# Reading the interface between a minibinder and a GntR family regulator

We start with a helical minibinder of 91 residues, which lays its second, third and fourth helices against our target, a GntR family transcriptional regulator from Actinomycetota. Every structure and binding effect we discuss is computed, and nothing has been measured.

Here is the target: MVLRLDADAAIPLFEQLRAQLSVMVAVGRLEPGSRLPTVRYMATQLDLAPGTIARTYHELERDGVLEGRGRRGTFVVDEPAHSEPVQERRERTQTAAHRFAFELRQLGVGPETAREALDAAFRELEDSEMGSGA

And here is the starting binder: MTEKEKHKAVYALTMQFIAEQKEAYPEHEEGQEHLSDLKESALELENSYDLELLRFTYRVYSGEADEAVGDEALLEAIEATQEKIDEIANQ

Modelled complex:
């Protein structure tokens, strides 16, 4: 699981985490029906207040991304609502690609070199992914 | 009851549960940690008047404490408090 949180950003940490977890559900990094880590475990791993994690999980439940199963914990829904994740994935992909292309063109970098840089970046992320065992 | 009155009542029940269980398990370090996490989170919600977040907070942390302690007496206390919380919320 790869998370990028910025305590100095204007967006509250629980909103940053909510958005990233929602994307992970949408792209299958968090599989439907799977159990999320406990609030305490997640707070410890991210060095965040437990209340931040609890709020995040609650907001994701309200979004229809997660569901509580009593004392068994919090789970990714089996069939996510058809409202935001797919369209948000498409829109975020397009925005990221546009920003990448724009910034590299400002540096004088062409498409071939840009592709090579992108491929290298993905290889580096695969090497650094938490819990990405074979 | 008004939503504010429901929130205050649920908050009081949550704080009472925490106090009682901290006294019941004084030597259980992991249990104390979960109960302290619940207390810290509930204190942040005291004046939020977000009843559903407070109810979610109680459910999640009490479930984590139950898993860590594994004592039937704690489970019974969790269930008793949950029932009172549900009665208030449904008024």

Binder helix 2 gathers Glu33, His34 and Asp37 around the target's Arg40. On helix 3, Leu53 and Phe56 lie against the target helix that carries His58, while Val60, Tyr61 and Glu64 meet the target's Val39. Helix 4 reaches a target loop at Arg71.

At each step we make one or more swaps in the parent, meaning the best design so far, and compare the variant with it.

## Helix 2 and the target's Val39–Arg40 patch

We begin with E33P, which is predicted to destabilize the complex. The parent's Glu33 rests against the target's Arg40 and forms a salt bridge with it, whereas the variant cannot be placed reliably. Proline removes that charge, but it also lacks the backbone NH that a helix uses for hydrogen bonding, so the trouble may be a disturbed helix 2.

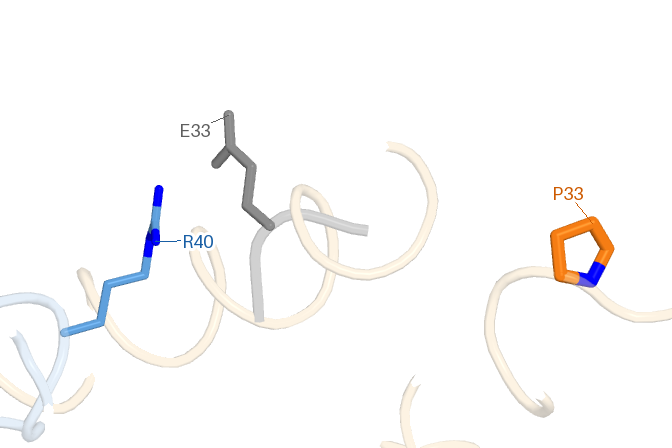
E33P is laid onto the parent's pose beside target Arg40, with the old side chain in gray, the new one in orange and target residues in blue. Throughout, dashed lines are the polar contacts of just the one model drawn; the text follows the consensus of the predictions, so the two can differ.

Next comes E64M/E67Q, and this variant is expected to be a weaker binder. In the parent, Glu64 lies against target Thr38 and Val39 and hydrogen-bonds to the backbone of Val39 and Arg40, while binder Glu67 pairs with target Arg35. Both carboxylates go, and the binding mode becomes uncertain. We cannot divide the cost between the swaps.

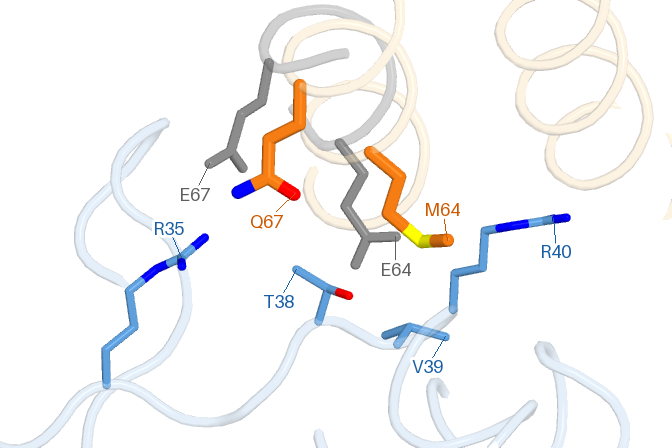
E64M/E67Q is shown with target Arg35, Thr38, Val39 and Arg40.

With R59K/E64Y, the prediction is a destabilized complex. Lysine keeps the charge that binder Arg59 uses to pair with target Glu61, though with a shorter reach. Tyrosine puts a bulky ring where binder Glu64 meets the target backbone. Either could matter, and we have no trustworthy structure to consult.

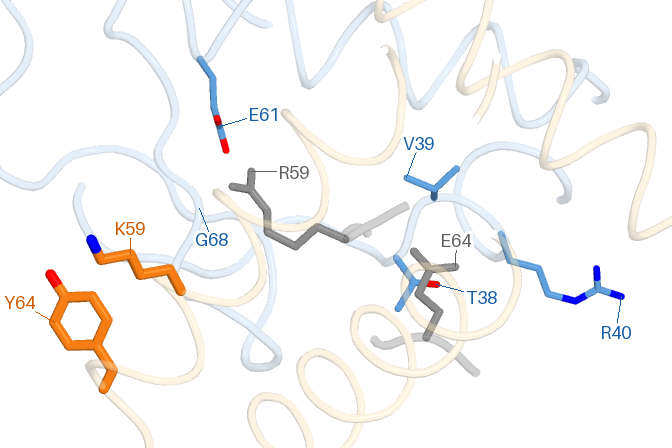
R59K/E64Y is overlaid on the parent's pose near target Thr38, Val39, Arg40 and Glu61.

Back on helix 2, D37I is expected to make a weaker binder. The parent's Asp37 forms a salt bridge with target Arg40, which the hydrocarbon side chain of isoleucine cannot do. The variant's position is unresolved, but an arginine deprived of a partner is a reasonable explanation.

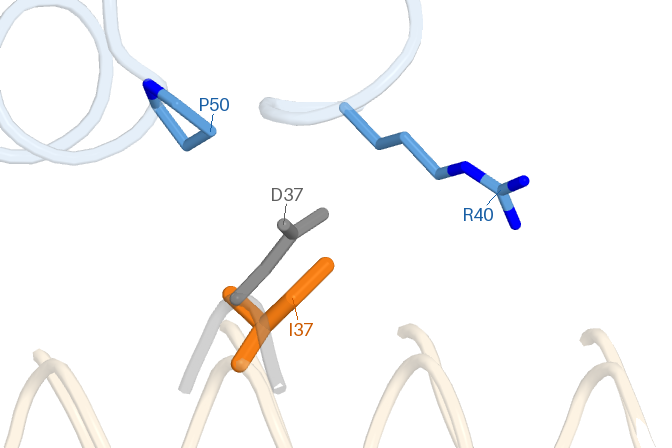
D37I appears with target Arg40 and Pro50.

## Along helix 3

Now take E52H. It is predicted to destabilize the complex, although the parent's Glu52 only grazes target His58. No dependable arrangement emerges for the variant, and so faint a contact does not explain the result.

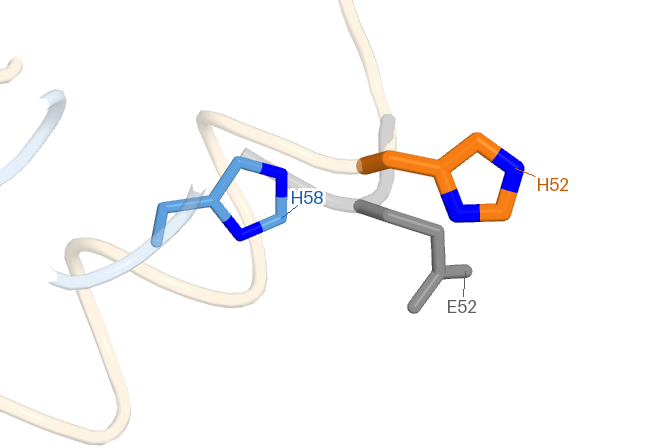
E52H is drawn beside target His58.

What about E64N? We expect a weaker binder, and the model leaves its placement in doubt. Here binder position 64 changes alone. Asparagine can form hydrogen bonds, but it is shorter than glutamate and neutral, which suggests that the target backbone at Val39 and Arg40 calls for glutamate's reach, its charge, or both.

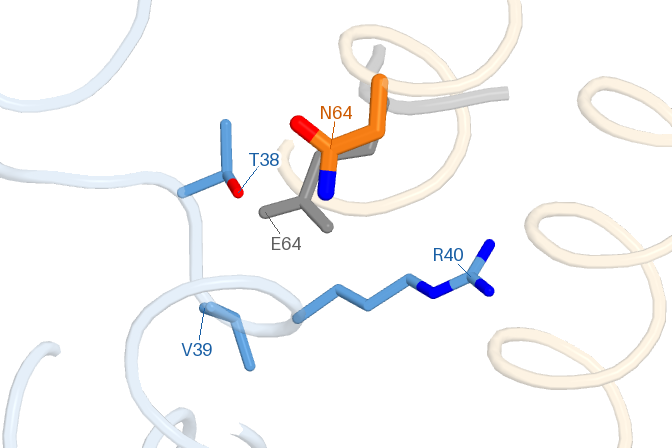
E64N is shown against target Thr38, Val39 and Arg40.

One helical turn away, V60W is predicted to destabilize the complex. The parent's Val60 makes a compact hydrophobic contact with target Val39. Tryptophan is hydrophobic too, but much larger, so it may crowd the interface. That remains an inference, since the variant has no convincing fit to inspect.

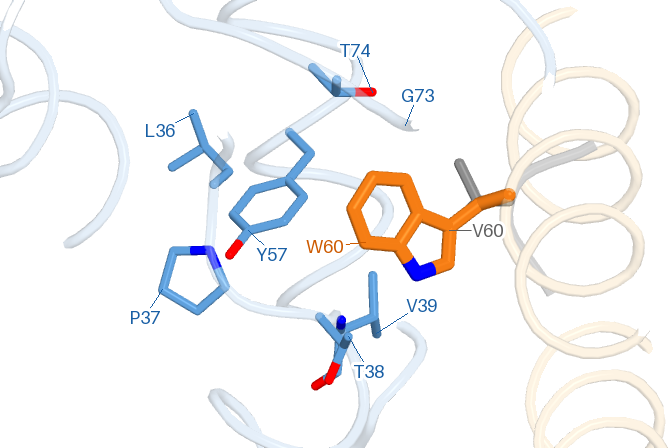
V60W is drawn among target residues including Pro37, Val39, Tyr57 and Thr74.

## Around the target's Arg40

Our next swap is E33A, and the variant is expected to be a stronger binder. Alanine gives up the salt bridge to target Arg40 and hardly reaches that residue. Elsewhere, binder Glu79 loses its salt bridge to target Arg71. These losses do not explain a gain. Perhaps alanine's strong preference for helices steadies helix 2, which would also fit what we saw with proline. We carry E33A forward.

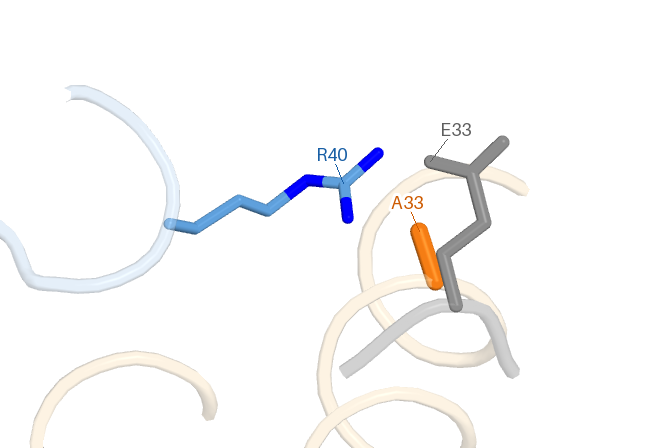
E33A appears next to target Arg40.

On that parent, H34E is predicted to stabilize the complex. Glutamate lies against target Arg40, as histidine did. Around it, binder Ala33 now settles against the same arginine, and the binder's own Glu40 meets target Pro50. A negative charge near arginine could help, but no new salt bridge appears, so the benefit may lie in how this particular parent seats its helix. H34E stays.

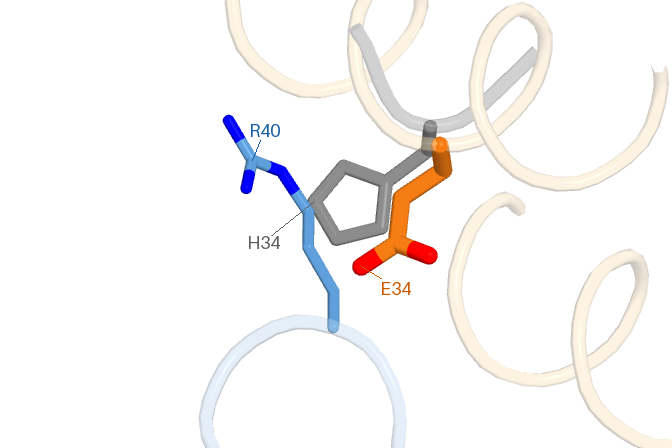
H34E is shown with target Arg40.

Then we try A33Q/L75E, which is expected to give a much weaker binder. Gln33 still contacts target Arg40, but Glu75 only brushes target Arg71, where leucine was packed. Binder Glu40 also leaves target Pro50, and binder Ser41 and Glu64 lose their hydrogen bonds to the backbone of target Gly51 and Arg40, respectively. Arginine has a hydrocarbon stem that may suit leucine better than an acid, although the loss of alanine could contribute as well.

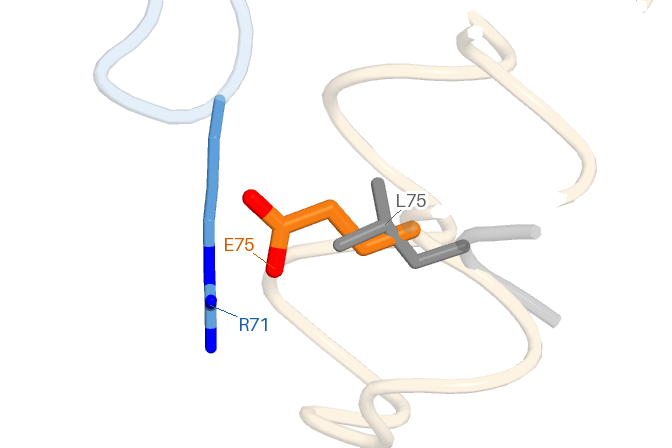
The L75E swap is drawn with target Arg71.

## The target helix around Tyr57 and His58

F56K is predicted to destabilize the complex severely. The parent's Phe56 spreads its ring across target Ala54, Tyr57, His58 and Glu61. You might imagine lysine pairing with that glutamate, yet no reliable bound structure results. A thin, charged chain probably cannot replace the broad packing surface of a ring.

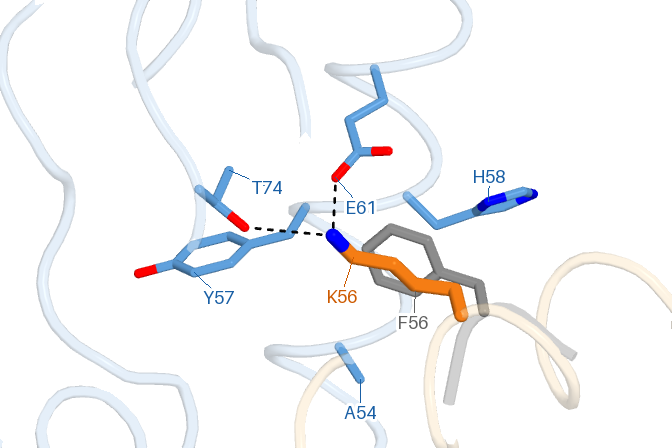
F56K is shown with target Ala54, Tyr57, His58, Glu61 and Thr74.

Consider F56N/E64L, where we expect a far weaker binder. Small, polar asparagine replaces the ring, and leucine's side chain cannot hydrogen-bond to the target backbone at Val39 and Arg40. The model cannot say with confidence where this variant sits, and both losses are plausible causes.

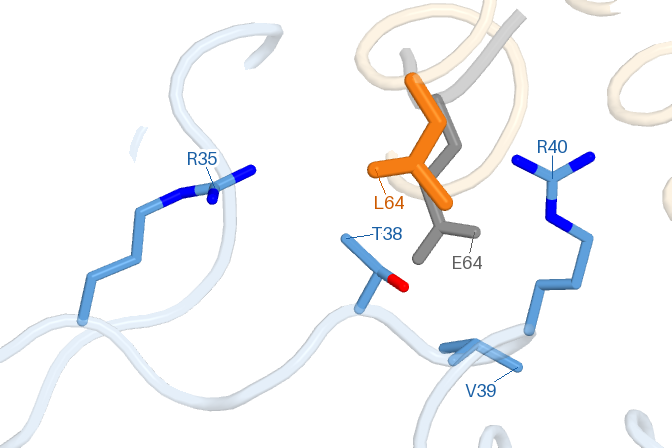
The E64L swap appears with target Arg35, Thr38, Val39 and Arg40.

The related pair F56N/E64Y is predicted to destabilize the complex greatly, again leaving the geometry unsettled. Tyrosine offers a hydroxyl group, but has neither the shape nor the charge of the parent's Glu64. Because both pairs include F56N, they tell us little about how leucine and tyrosine compare.

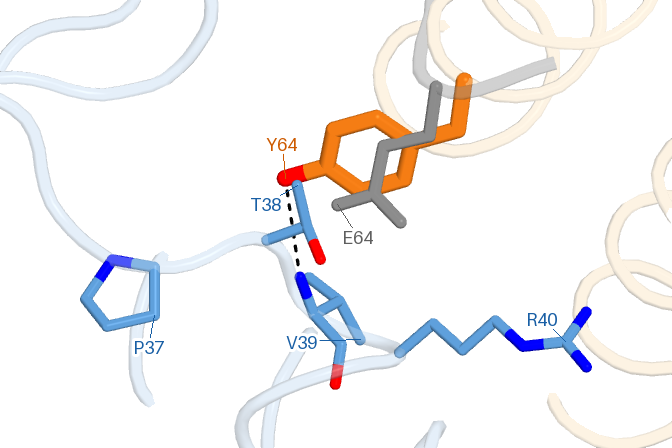
The E64Y swap is drawn with target Pro37, Thr38, Val39 and Arg40.

## The target's Val39, Pro50 and surrounding arginines

Now S41A/Y61M, which is expected to make a much stronger binder. In the parent, Ser41 hydrogen-bonds to the backbone of target Gly51, and binder Tyr61 contacts target Val39 and Pro50 while bonding to the proline's backbone. Afterward, Ala41 only skims Pro50 and Gly51, and Met61 rests on Val39. Binder Ala33, Phe56 and Val60 also lose their packing against target Arg40, Ala54 and Val39, respectively.

So the contacts alone do not account for the gain. Flexible methionine may fit more comfortably than a rigid ring, and alanine may favor the helix, but neither swap is tested alone. Both join the parent.

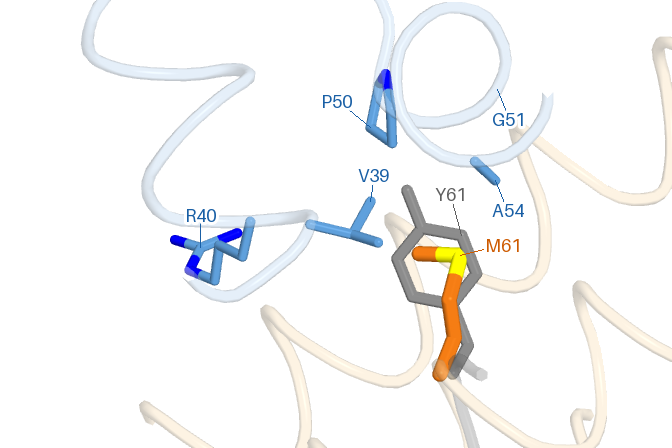
The Y61M swap is shown with target Val39, Arg40, Pro50, Gly51 and Ala54.

For E34D, the prediction is a sharply destabilized complex. The parent's Glu34 lies along target Arg40, while the variant finds no well-defined position. Aspartate keeps the charge, so charge alone is evidently not enough. Its shorter reach or its poorer fit within a helix could be responsible.

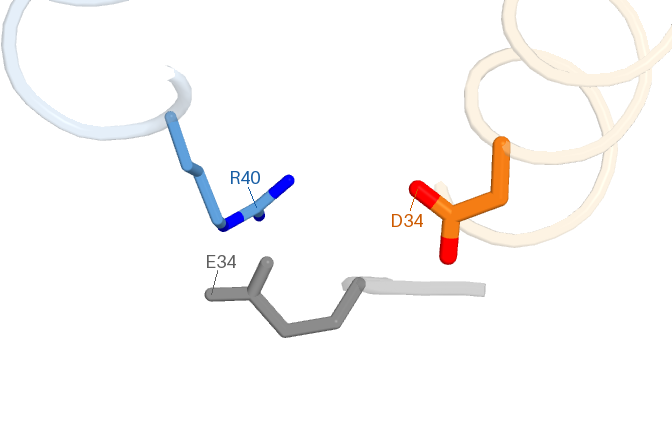
E34D is superimposed on the parent's pose beside target Arg40.

With F56V/M61V, we expect a much weaker binder. The parent's Phe56 covers target Tyr57, His58 and Glu61, and its Met61 reaches target Val39. Valine preserves hydrophobic character, but it is short, branched near the backbone and less at home in a helix. It may leave either site underfilled, though the variant's structure is too uncertain to show this.

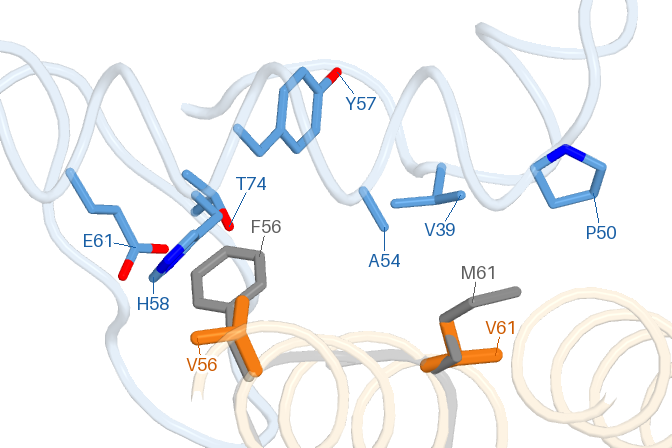
F56V/M61V appears with target residues including Val39, Pro50, Tyr57 and His58.

E67V is predicted to leave the stability of the complex about unchanged. The salt bridge to target Arg35 disappears, valine makes only glancing contact with target Arg71, and binder Asp66 gains packing against Arg71. Either the bridge contributes little or the new contact compensates. The parent keeps Glu67.

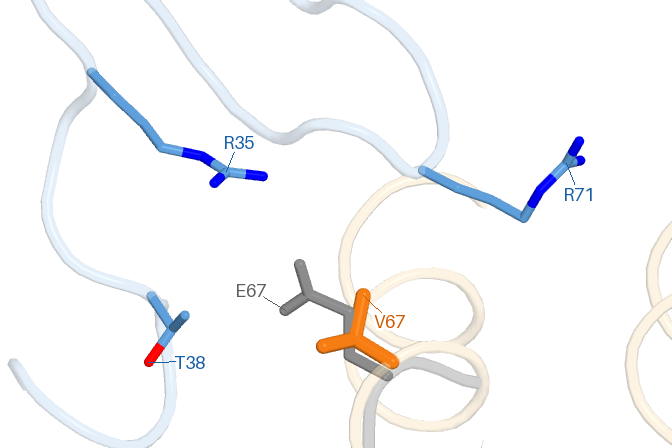
E67V is drawn with target Arg35, Thr38 and Arg71.

E34H restores the starting residue, and the variant is expected to be about as strong a binder as the parent. Histidine and glutamate both lie against target Arg40. Notice that glutamate's earlier advantage is not seen now that S41A/Y61M is present, so the value of a swap seems to depend on its surroundings. Taken with aspartate, this points to packing more than charge. We keep Glu34.

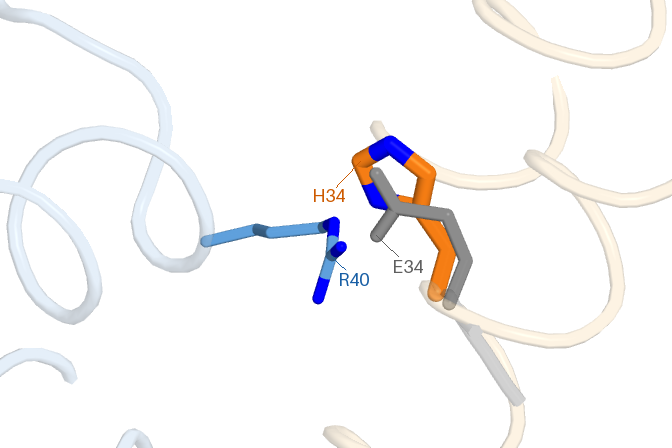
E34H is shown beside target Arg40.

M61Q/G63A is predicted to destabilize the complex substantially. Binder Gln61 still contacts target Val39, and Ala63 lightly touches target Gly70 as well as the Arg71 that glycine grazed. Such similar contacts do not explain so large an effect. A polar amide may be a poor neighbor for valine, or the binder may need glycine's small size and backbone freedom at position 63.

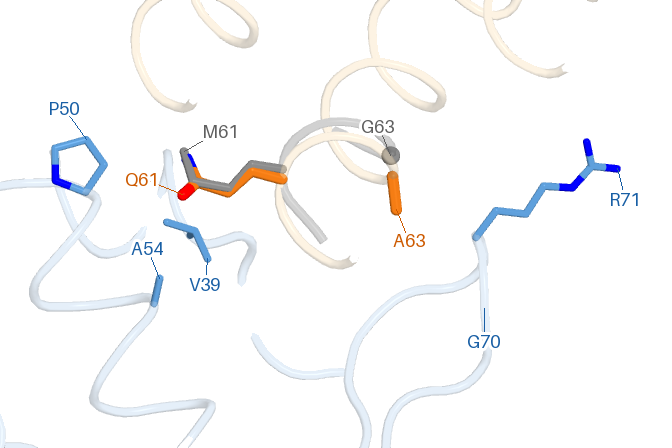
M61Q/G63A appears with target Val39, Pro50, Ala54, Gly70 and Arg71.

## The interface as a whole

The best design carries E33A/H34E/S41A/Y61M. It is expected to be a much stronger binder than the start, and its interface is modelled with confidence.

Its sequence is: MTEKEKHKAVYALTMQFIAEQKEAYPEHEEGQAELSDLKEAALELENSYDLELLRFTYRVMSGEADEAVGDEALLEAIEATQEKIDEIANQ

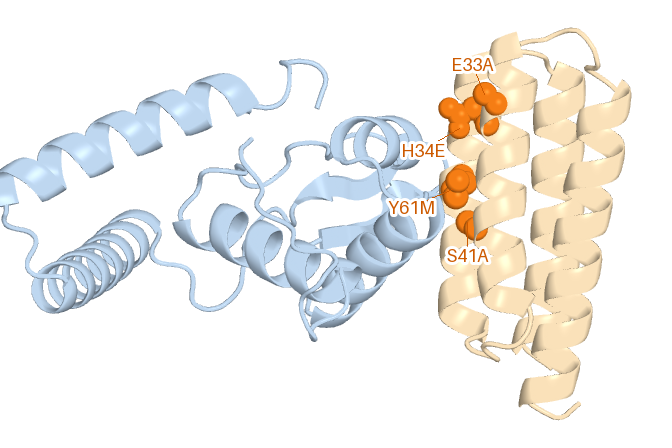
The whole final complex is shown with the target in pale blue, the binder in pale orange and the side chains of E33A/H34E/S41A/Y61M as orange spheres.

So what does this target want? On binder helix 3, the predictions favor a broad hydrophobic ring at position 56, against target Tyr57, His58 and Glu61, and a glutamate at 64 that reaches the backbone of target Val39 and Arg40. They favor methionine at binder position 61, against Val39, together with alanine at 41, although we know that benefit only as a pair. At binder position 60, compact valine is preferred to tryptophan.

On helix 2, they favor Asp37 as the salt-bridge partner of target Arg40, alanine at binder position 33, and a side chain at 34 that can lie along that arginine, either glutamate or histidine in the final setting.

Around this center, binder Glu40 meets target Pro50, binder Leu53 meets target Arg55 and His58, and binder Asp66 and Leu75 engage target Arg71 through a salt bridge and packing, respectively. None of those binder positions is tested alone. Binder Glu67 pairs with target Arg35, but can become valine at little predicted cost.

The predictions argue against proline at binder position 33, aspartate at 34, isoleucine at 37 and histidine at 52, and against giving up the ring at 56 or the carboxylate at 64. They also suggest judging each polar contact separately, since this interface sheds several while its predicted binding improves.